# Nanobody variants against an Amycolatopsis anti-anti-sigma factor

The target is an anti-anti-sigma factor from Amycolatopsis.

Target sequence: MLDQIAAPQFRVDVPSAMTLTVTATAEATIVAIRGEIDLPVLSRLRTRLGEEIDLAPRALVLDLPEVSFCGAGGITELLVAASEAHVSGVPFAIAAAGRAVRRPIRVLGLERLLPIHESVEAALDWLAVLPRLRGNGRG

Starting nanobody sequence: EVQLVESGGGLVQPGRSLTLSCAASGSISSLALAGWYRQAPGKQRELVAAIDPDRTGYADSVKGRFTISRDNAKNSIYLQMNSLRPEDTALYYCARKPGYGSSEEYWGQGTQVTVSS

This is the structural model for those sequences.
Amino acid sequence: MLDQIAAPQFRVDVPSAMTLTVTATAEATIVAIRGEIDLPVLSRLRTRLGEEIDLAPRALVLDLPEVSFCGAGGITELLVAASEAHVSGVPFAIAAAGRAVRRPIRVLGLERLLPIHESVEAALDWLAVLPRLRGNGRG
Amino acid sequence: EVQLVESGGGLVQPGRSLTLSCAASGSISSLALAGWYRQAPGKQRELVAAIDPDRTGYADSVKGRFTISRDNAKNSIYLQMNSLRPEDTALYYCARKPGYGSSEEYWGQGTQVTVSS
Repeated sequence: MLDQIAAPQFRVDVPSAMTLTVTATAEATIVAIRGEIDLPVLSRLRTRLGEEIDLAPRALVLDLPEVSFCGAGGITELLVAASEAHVSGVPFAIAAAGRAVRRPIRVLGLERLLPIHESVEAALDWLAVLPRLRGNGRG
Repeated sequence: EVQLVESGGGLVQPGRSLTLSCAASGSISSLALAGWYRQAPGKQRELVAAIDPDRTGYADSVKGRFTISRDNAKNSIYLQMNSLRPEDTALYYCARKPGYGSSEEYWGQGTQVTVSS
């Protein structure tokens, strides 16, 4: 039979522009994101972060030093993740983001909604104290 | 060796203010997480305020009345306590990590705050 020649054209194997590595520890789930956060990957990013939040980890940390580009849609997905984590009672932090993520956040004036810690360790230290603050004051 | 020394406690009337200080001697990261805890008689020790380079956090019972701050040149953290109430009576401790991710915390000996008529 005739092979699907059009399928090979649409099956050109282009490496994914974005990859995620998920590490679950006793303190948190850490999602390391590499590459470009732009339109083709947004649905996959939202789905994966939603799945990790649904597992109700003790905390969720996005480790972003290897993100080379983050468009406005990517910033929207970070805001969605932060909001969903908050609703689900999952402490959420962003760690080690470079210029590719910090610049869009600054340009959009979102620093207070998406505060970035200097490292995963800094994020985890801060997230560990949050329950103590809330437990003492119903906060 | 790191030592933390609290000061500034005392007996005050309700509605008054106090500032607690915690000075560190020795090598300690000025960027690491630090906090103020308190323990009233018969109660568990509770965190009242925390600070790192990027943010501060407060227990709801003190939010709006207490302010944590840092002076890196003096290797010190402070707790400004305004509008003090009798229920703020406690032994107040400073705690500091030597660095991010450290399993160790250094603690001071505590300074007593008593709020009474």

All structures and effects on binding are computed rather than measured.

## CDR2 and the adjacent target surface

The first variant changes binder tyrosine 58 to leucine (numbering is sequential along each chain). Tyr58, in CDR2, only grazes target Leu133. The substitution is best read as a predicted downgrade to binding, and the starting design remains the parent sequence. The variant cannot be placed reliably on the target, and so light a contact does not explain the loss.

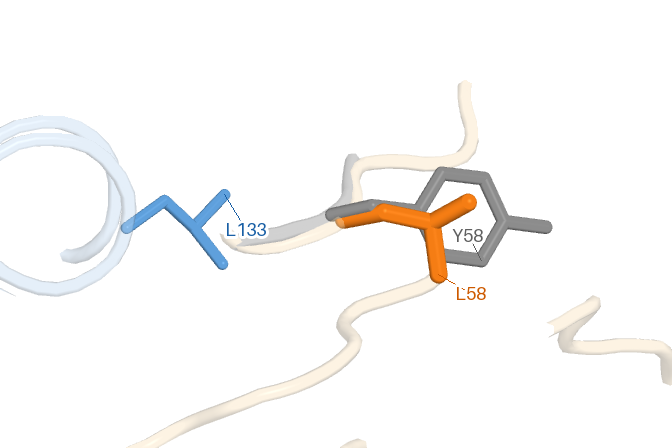
Tyrosine 58 to leucine, overlaid on the parent pose near target Leu133, with the old side chain gray, the new one orange and the target blue. Throughout, dashed lines are the polar contacts of just the one model drawn; the text counts only contacts that most of the models share.

The next variant changes CDR2 aspartate 54 to glutamate. Asp54 brushes target loop residues Ile116, His117 and Glu118. The predicted effect on binding is strongly positive, and Glu54 joins the parent sequence. It packs against Ile116 and His117, probably because the extra methylene extends its reach without altering its charge.

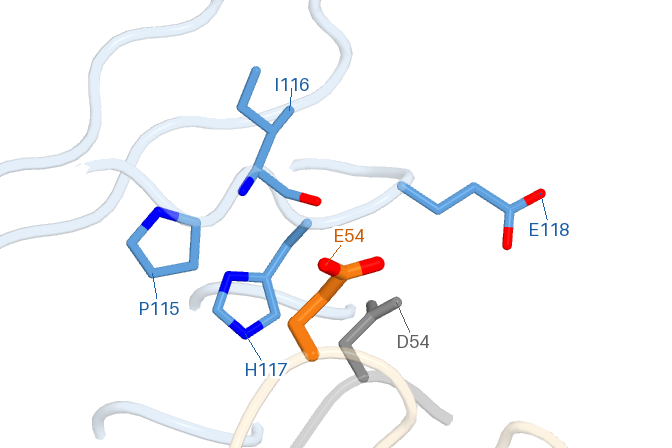
Aspartate 54 to glutamate, with target Pro115, Ile116, His117 and Glu118.

Binder aspartate 52 is then changed to glutamate. In the new parent, Asp52 hydrogen-bonds to target His117 and rests on Trp126. Carrying this substitution, the modelled complex appears far less stable than the parent, which is retained. No dependable pose emerges. With the rest of this loop unchanged, the longer side chain may push the carboxylate out of position for His117.

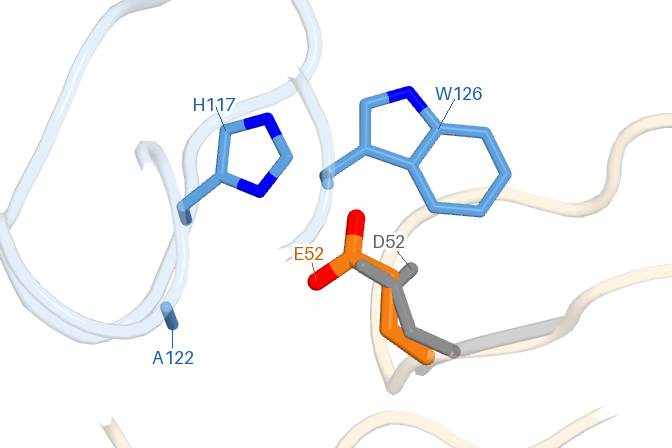
Aspartate 52 to glutamate, with target His117, Ala122 and Trp126.

Changing CDR2 arginine 55 to valine replaces a side chain that lies against target Pro115, His117 and Trp126. This amounts to a large predicted downgrade, and Arg55 stays. The variant's contacts are uncertain, but a short, branched valine probably cannot span the target's loop and helix as arginine does.

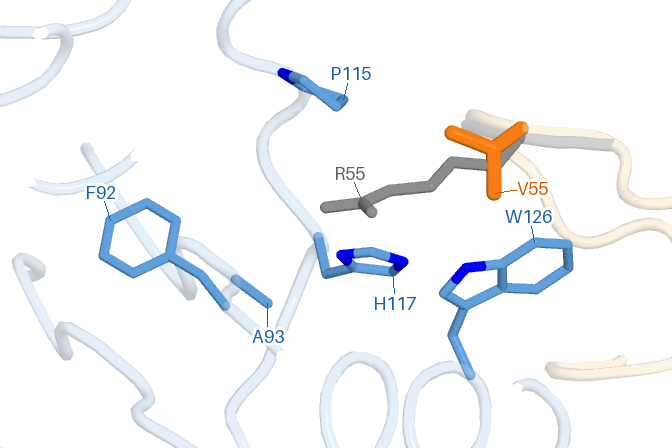
Arginine 55 to valine, overlaid on the parent pose near target Pro115, His117 and Trp126.

## CDR1, CDR3 and the target helix

In CDR1, one variant changes leucine 31 to tryptophan and leucine 33 to phenylalanine. Leu31 skims target Glu118, while Leu33 sits against helix residues Asp125, Trp126 and Val129. The computed effect on binding is strongly negative, and neither substitution is kept. The binder has no reliable placement. The larger rings may crowd the interface, though their separate effects are unknown.

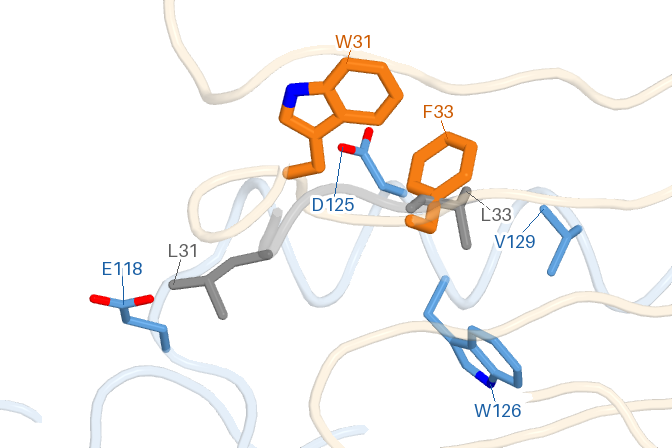
Leucine 31 to tryptophan and leucine 33 to phenylalanine, overlaid on the parent pose near target Glu118, Asp125, Trp126 and Val129.

In CDR3, glycine 99 is changed to proline. Gly99 makes only marginal contact with target Asp125. With proline, the predicted complex appears much less stable, so the parent sequence stands. The new contacts cannot be assigned. Proline restricts the backbone and removes its amide hydrogen, which could distort the loop facing Asp125.

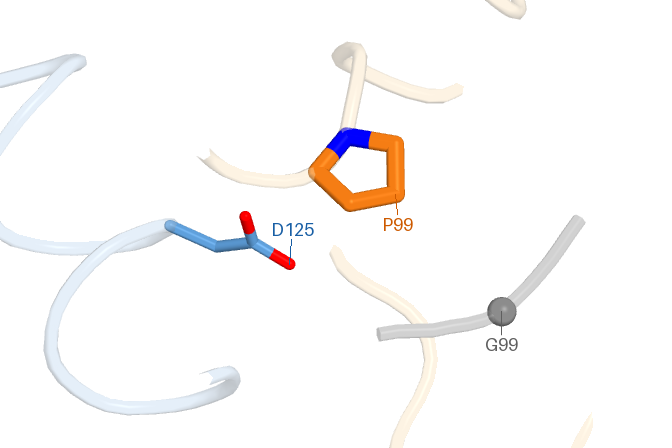
Glycine 99 to proline, overlaid on the parent pose near target Asp125.

Another CDR3 variant changes lysine 97 to arginine and glycine 101 to phenylalanine. Lys97 packs against target Asp125, and the Gly101 backbone hydrogen-bonds to the same residue. The pair is a large downgrade to predicted binding and is set aside. The pose is unresolved. Added bulk may disrupt the fit around Asp125, but neither substitution can be singled out.

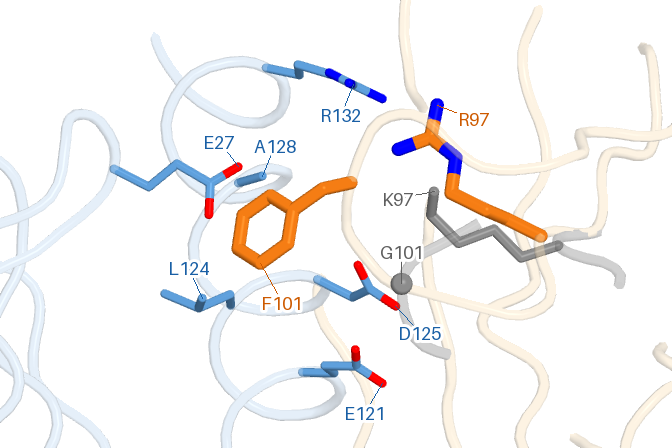
Lysine 97 to arginine and glycine 101 to phenylalanine, overlaid on the parent pose near target Glu121, Leu124, Asp125 and Ala128.

## The surface around target His117, Glu118 and Ala122

The next variant changes binder aspartate 52 to tyrosine and tyrosine 100 to lysine. Asp52 contacts target His117 and Trp126, while Tyr100 in CDR3 lies on Glu121 and Ala122. Their joint effect on modelled binding is strongly negative, and the parent is unchanged. No trustworthy pose is available. Losing the carboxylate that bonds to His117, the ring that covers the helix, or both could be responsible.

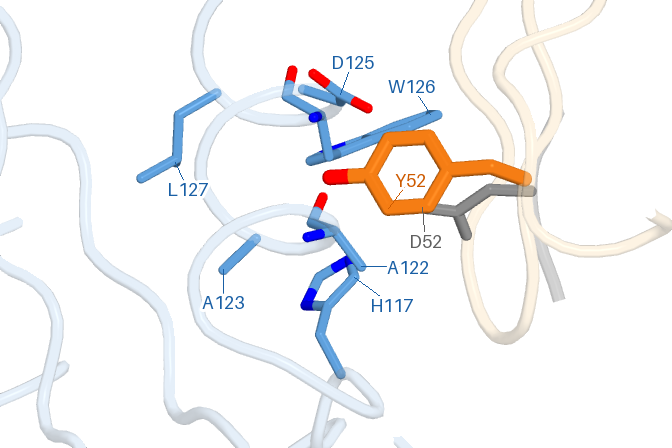
Aspartate 52 to tyrosine, overlaid on the parent pose near target His117, Ala122, Asp125 and Trp126.

Within CDR2, aspartate 52 to glutamate is combined with arginine 55 to threonine. Both original residues touch target His117 and Trp126. Carrying the pair, the computed complex appears far less stable than the parent, and both are discarded. Its geometry is uncertain. Glu52 alone already gives a large loss in this parent, so the contribution of Thr55 is unclear.

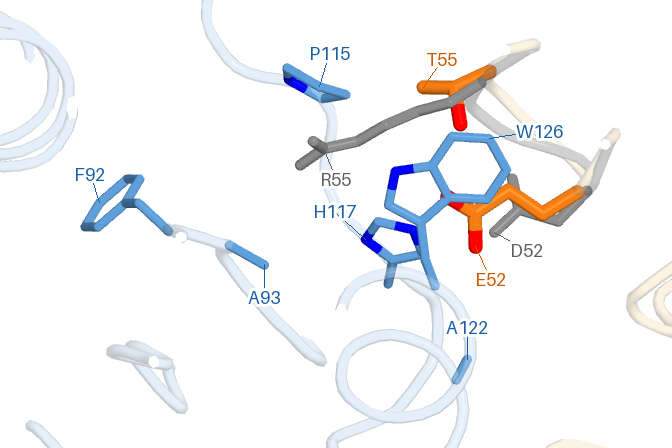
Aspartate 52 to glutamate and arginine 55 to threonine, overlaid on the parent pose near target Pro115, His117, Ala122 and Trp126.

CDR2 proline 53, which has no consistent target contact, is next changed to serine. This counts as a predicted downgrade, and the variant is not adopted. Ser53 only brushes target Glu118, while binder Asp52 loses its hydrogen bond to target His117 and Glu54 loses its packing there. Proline may help hold these two neighbours in position.

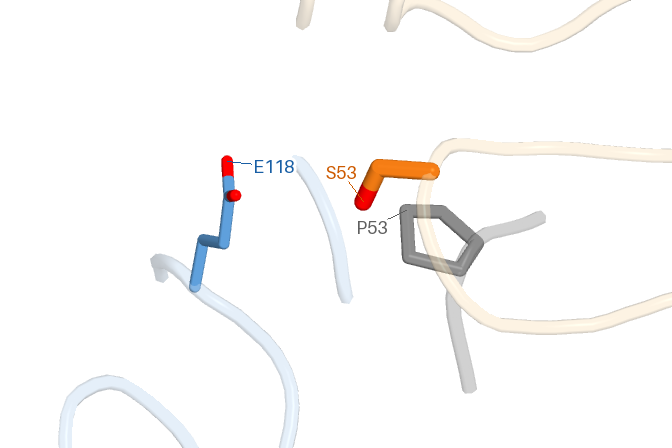
Proline 53 to serine, with target Glu118.

Binder aspartate 52 to glutamate is then paired with proline 53 to serine. In the parent, Asp52 bonds to target His117 and rests on Trp126, while Pro53 has no regular partner. The predicted effect on binding is positive, and both substitutions enter the parent sequence alongside Glu54.

Glu52 packs against target Ala122 and Trp126, despite lying near the like charges of Glu118 and Asp125. Ser53 hydrogen-bonds to Glu118, and binder Arg55 gains a hydrogen bond to the target Ile116 backbone, while Glu54 gives up its packing against Ile116 and His117. Each substitution is unfavorable alone, so they appear to cooperate: serine may let the loop adjust to the longer glutamate.

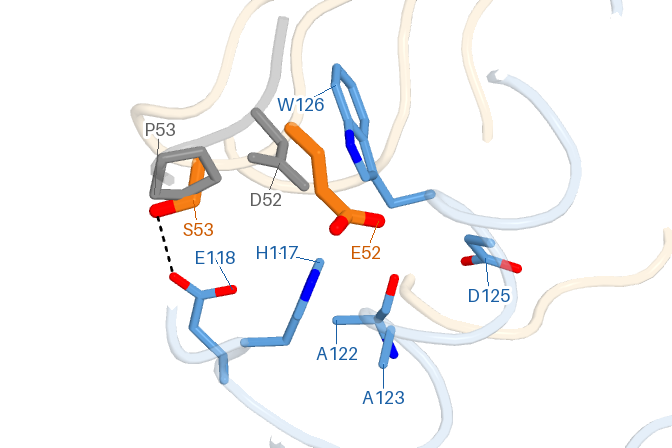
Aspartate 52 to glutamate and proline 53 to serine, with target His117, Glu118, Ala122, Asp125 and Trp126.

## The interface edge at target Leu133

Binder tyrosine 58 is changed to leucine in this updated parent, where Tyr58 still grazes target Leu133. Here the substitution can be regarded as roughly neutral for predicted binding, and Tyr58 is retained. Leu58 touches Leu133 just as lightly. The contacts do not reveal why the same change is costly in the starting design.

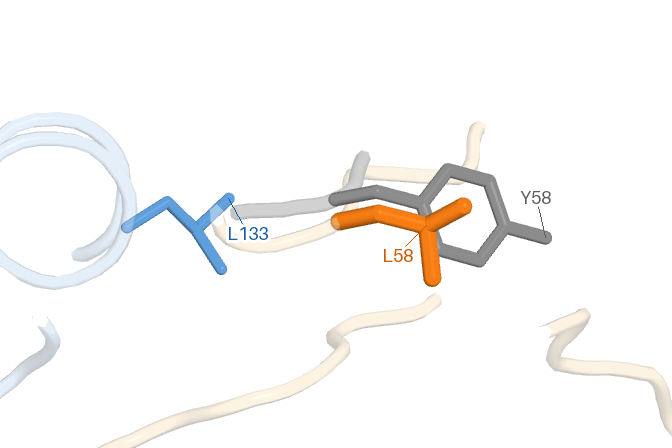
Tyrosine 58 to leucine, with target Leu133.

Another CDR2 variant changes glycine 57 to valine and tyrosine 58 to valine. Gly57 lightly touches target Trp126 and Leu133, and Tyr58 skims Leu133. With both valines, the modelled complex appears far less stable than the parent, which is kept. Val57 packs against target Trp126, Leu130 and Leu133, and Val58 stays peripheral, but binder Ala50 loses its contact with Trp126. Val57 may wedge the surfaces apart, although a cost from Val58 cannot be excluded.

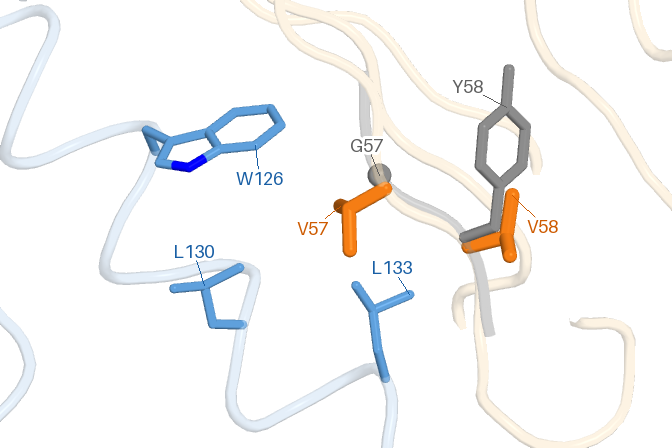
Glycine 57 to valine and tyrosine 58 to valine, with target Trp126, Leu130 and Leu133.

## The target's loop and the start of its helix

CDR3 tyrosine 100 is changed to lysine on its own. Tyr100 now lies against target Glu118, Glu121 and Ala122. The expected effect on binding is strongly negative, and tyrosine stays. The variant has no well-defined pose. Although lysine complements the nearby glutamates in charge, the broad aromatic surface of tyrosine seems to matter more.

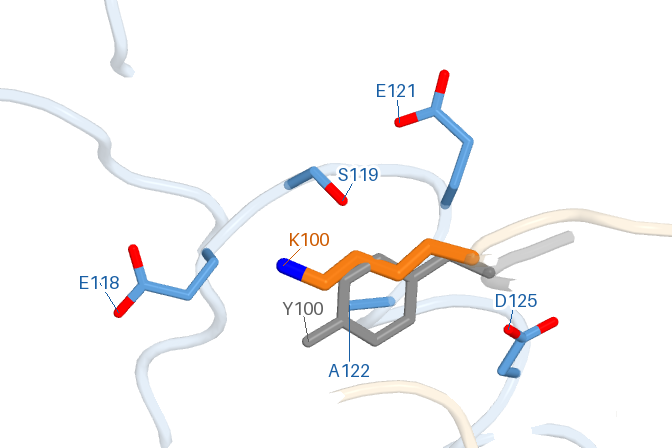
Tyrosine 100 to lysine, with target Glu118, Glu121 and Ala122.

Binder arginine 55 to serine is combined with glycine 101 to asparagine. Arg55 hydrogen-bonds to target His117 and the Ile116 backbone and lies against His117 and Trp126, while the Gly101 backbone bonds to Asp125. The pair represents a predicted downgrade and is not carried forward.

Ser55 keeps the His117 bond and Trp126 contact but lacks the bond to Ile116. Asn101 preserves the Asp125 bond and adds packing against target Glu121. Binder Leu31 now packs against target Glu118, Ser53 contacts His117 and bonds to the Glu118 backbone, and Glu52 is no longer close to Asp125. These gains may not make up for arginine's reach, but neither substitution is tested alone.

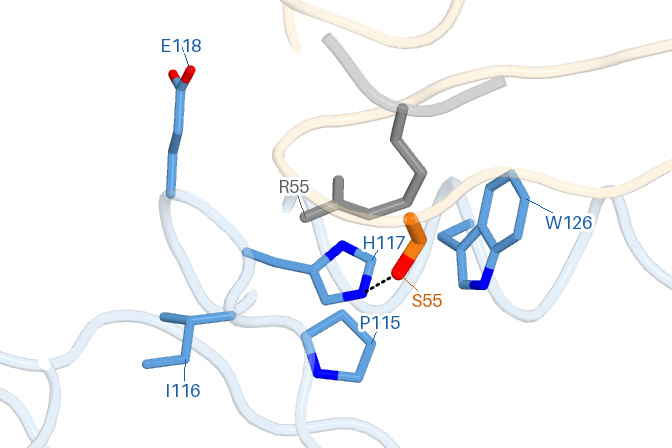
Arginine 55 to serine, with target Ile116, His117, Glu118 and Trp126.

## The interface as a whole

The best design carries aspartate 52 to glutamate, proline 53 to serine and aspartate 54 to glutamate. It is predicted to bind far better than the starting design, and its interface is modelled with moderate confidence.

Final nanobody sequence: EVQLVESGGGLVQPGRSLTLSCAASGSISSLALAGWYRQAPGKQRELVAAIESERTGYADSVKGRFTISRDNAKNSIYLQMNSLRPEDTALYYCARKPGYGSSEEYWGQGTQVTVSS

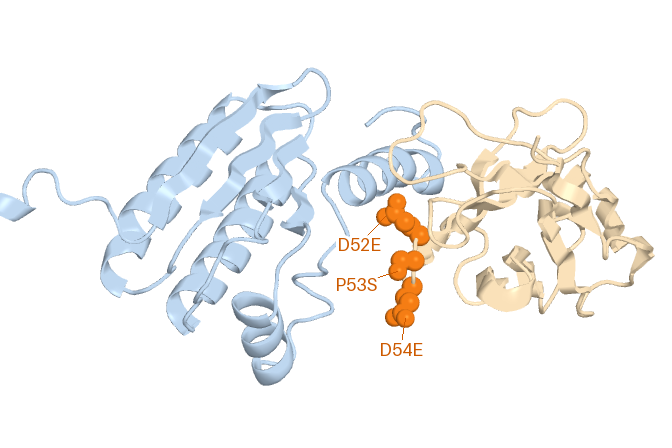
The final complex, with the target pale blue, the binder pale orange and the side chains that differ from the start as orange spheres.

On the target helix, the predictions favor modest nonpolar side chains, binder Leu33 and Ala50, against Trp126 and Val129. Framework Leu47 packs against target Arg132 and Leu133, and Tyr37 hydrogen-bonds to Arg132. In CDR3, the favored arrangement has aromatic Tyr100 over target Glu118, Glu121 and Ala122, with a Lys97 salt bridge and a Gly101 backbone hydrogen bond to Asp125. Binder positions 37, 47 and 50 are not varied, so their roles rest on modelled contacts alone.

Toward the target loop, the predictions favor a long hydrogen-bond donor, binder Arg55, linking Ile116 and His117 with Trp126. They also favor binder Glu54, with Glu52 and Ser53 introduced together. They disfavor either half of that pair alone, valine at 55, proline at 99 and lysine at 100. Paired substitutions that add bulk at binder positions 31 and 33, at 97 and 101, or at 57 also fare poorly, in the last case despite new packing against the target.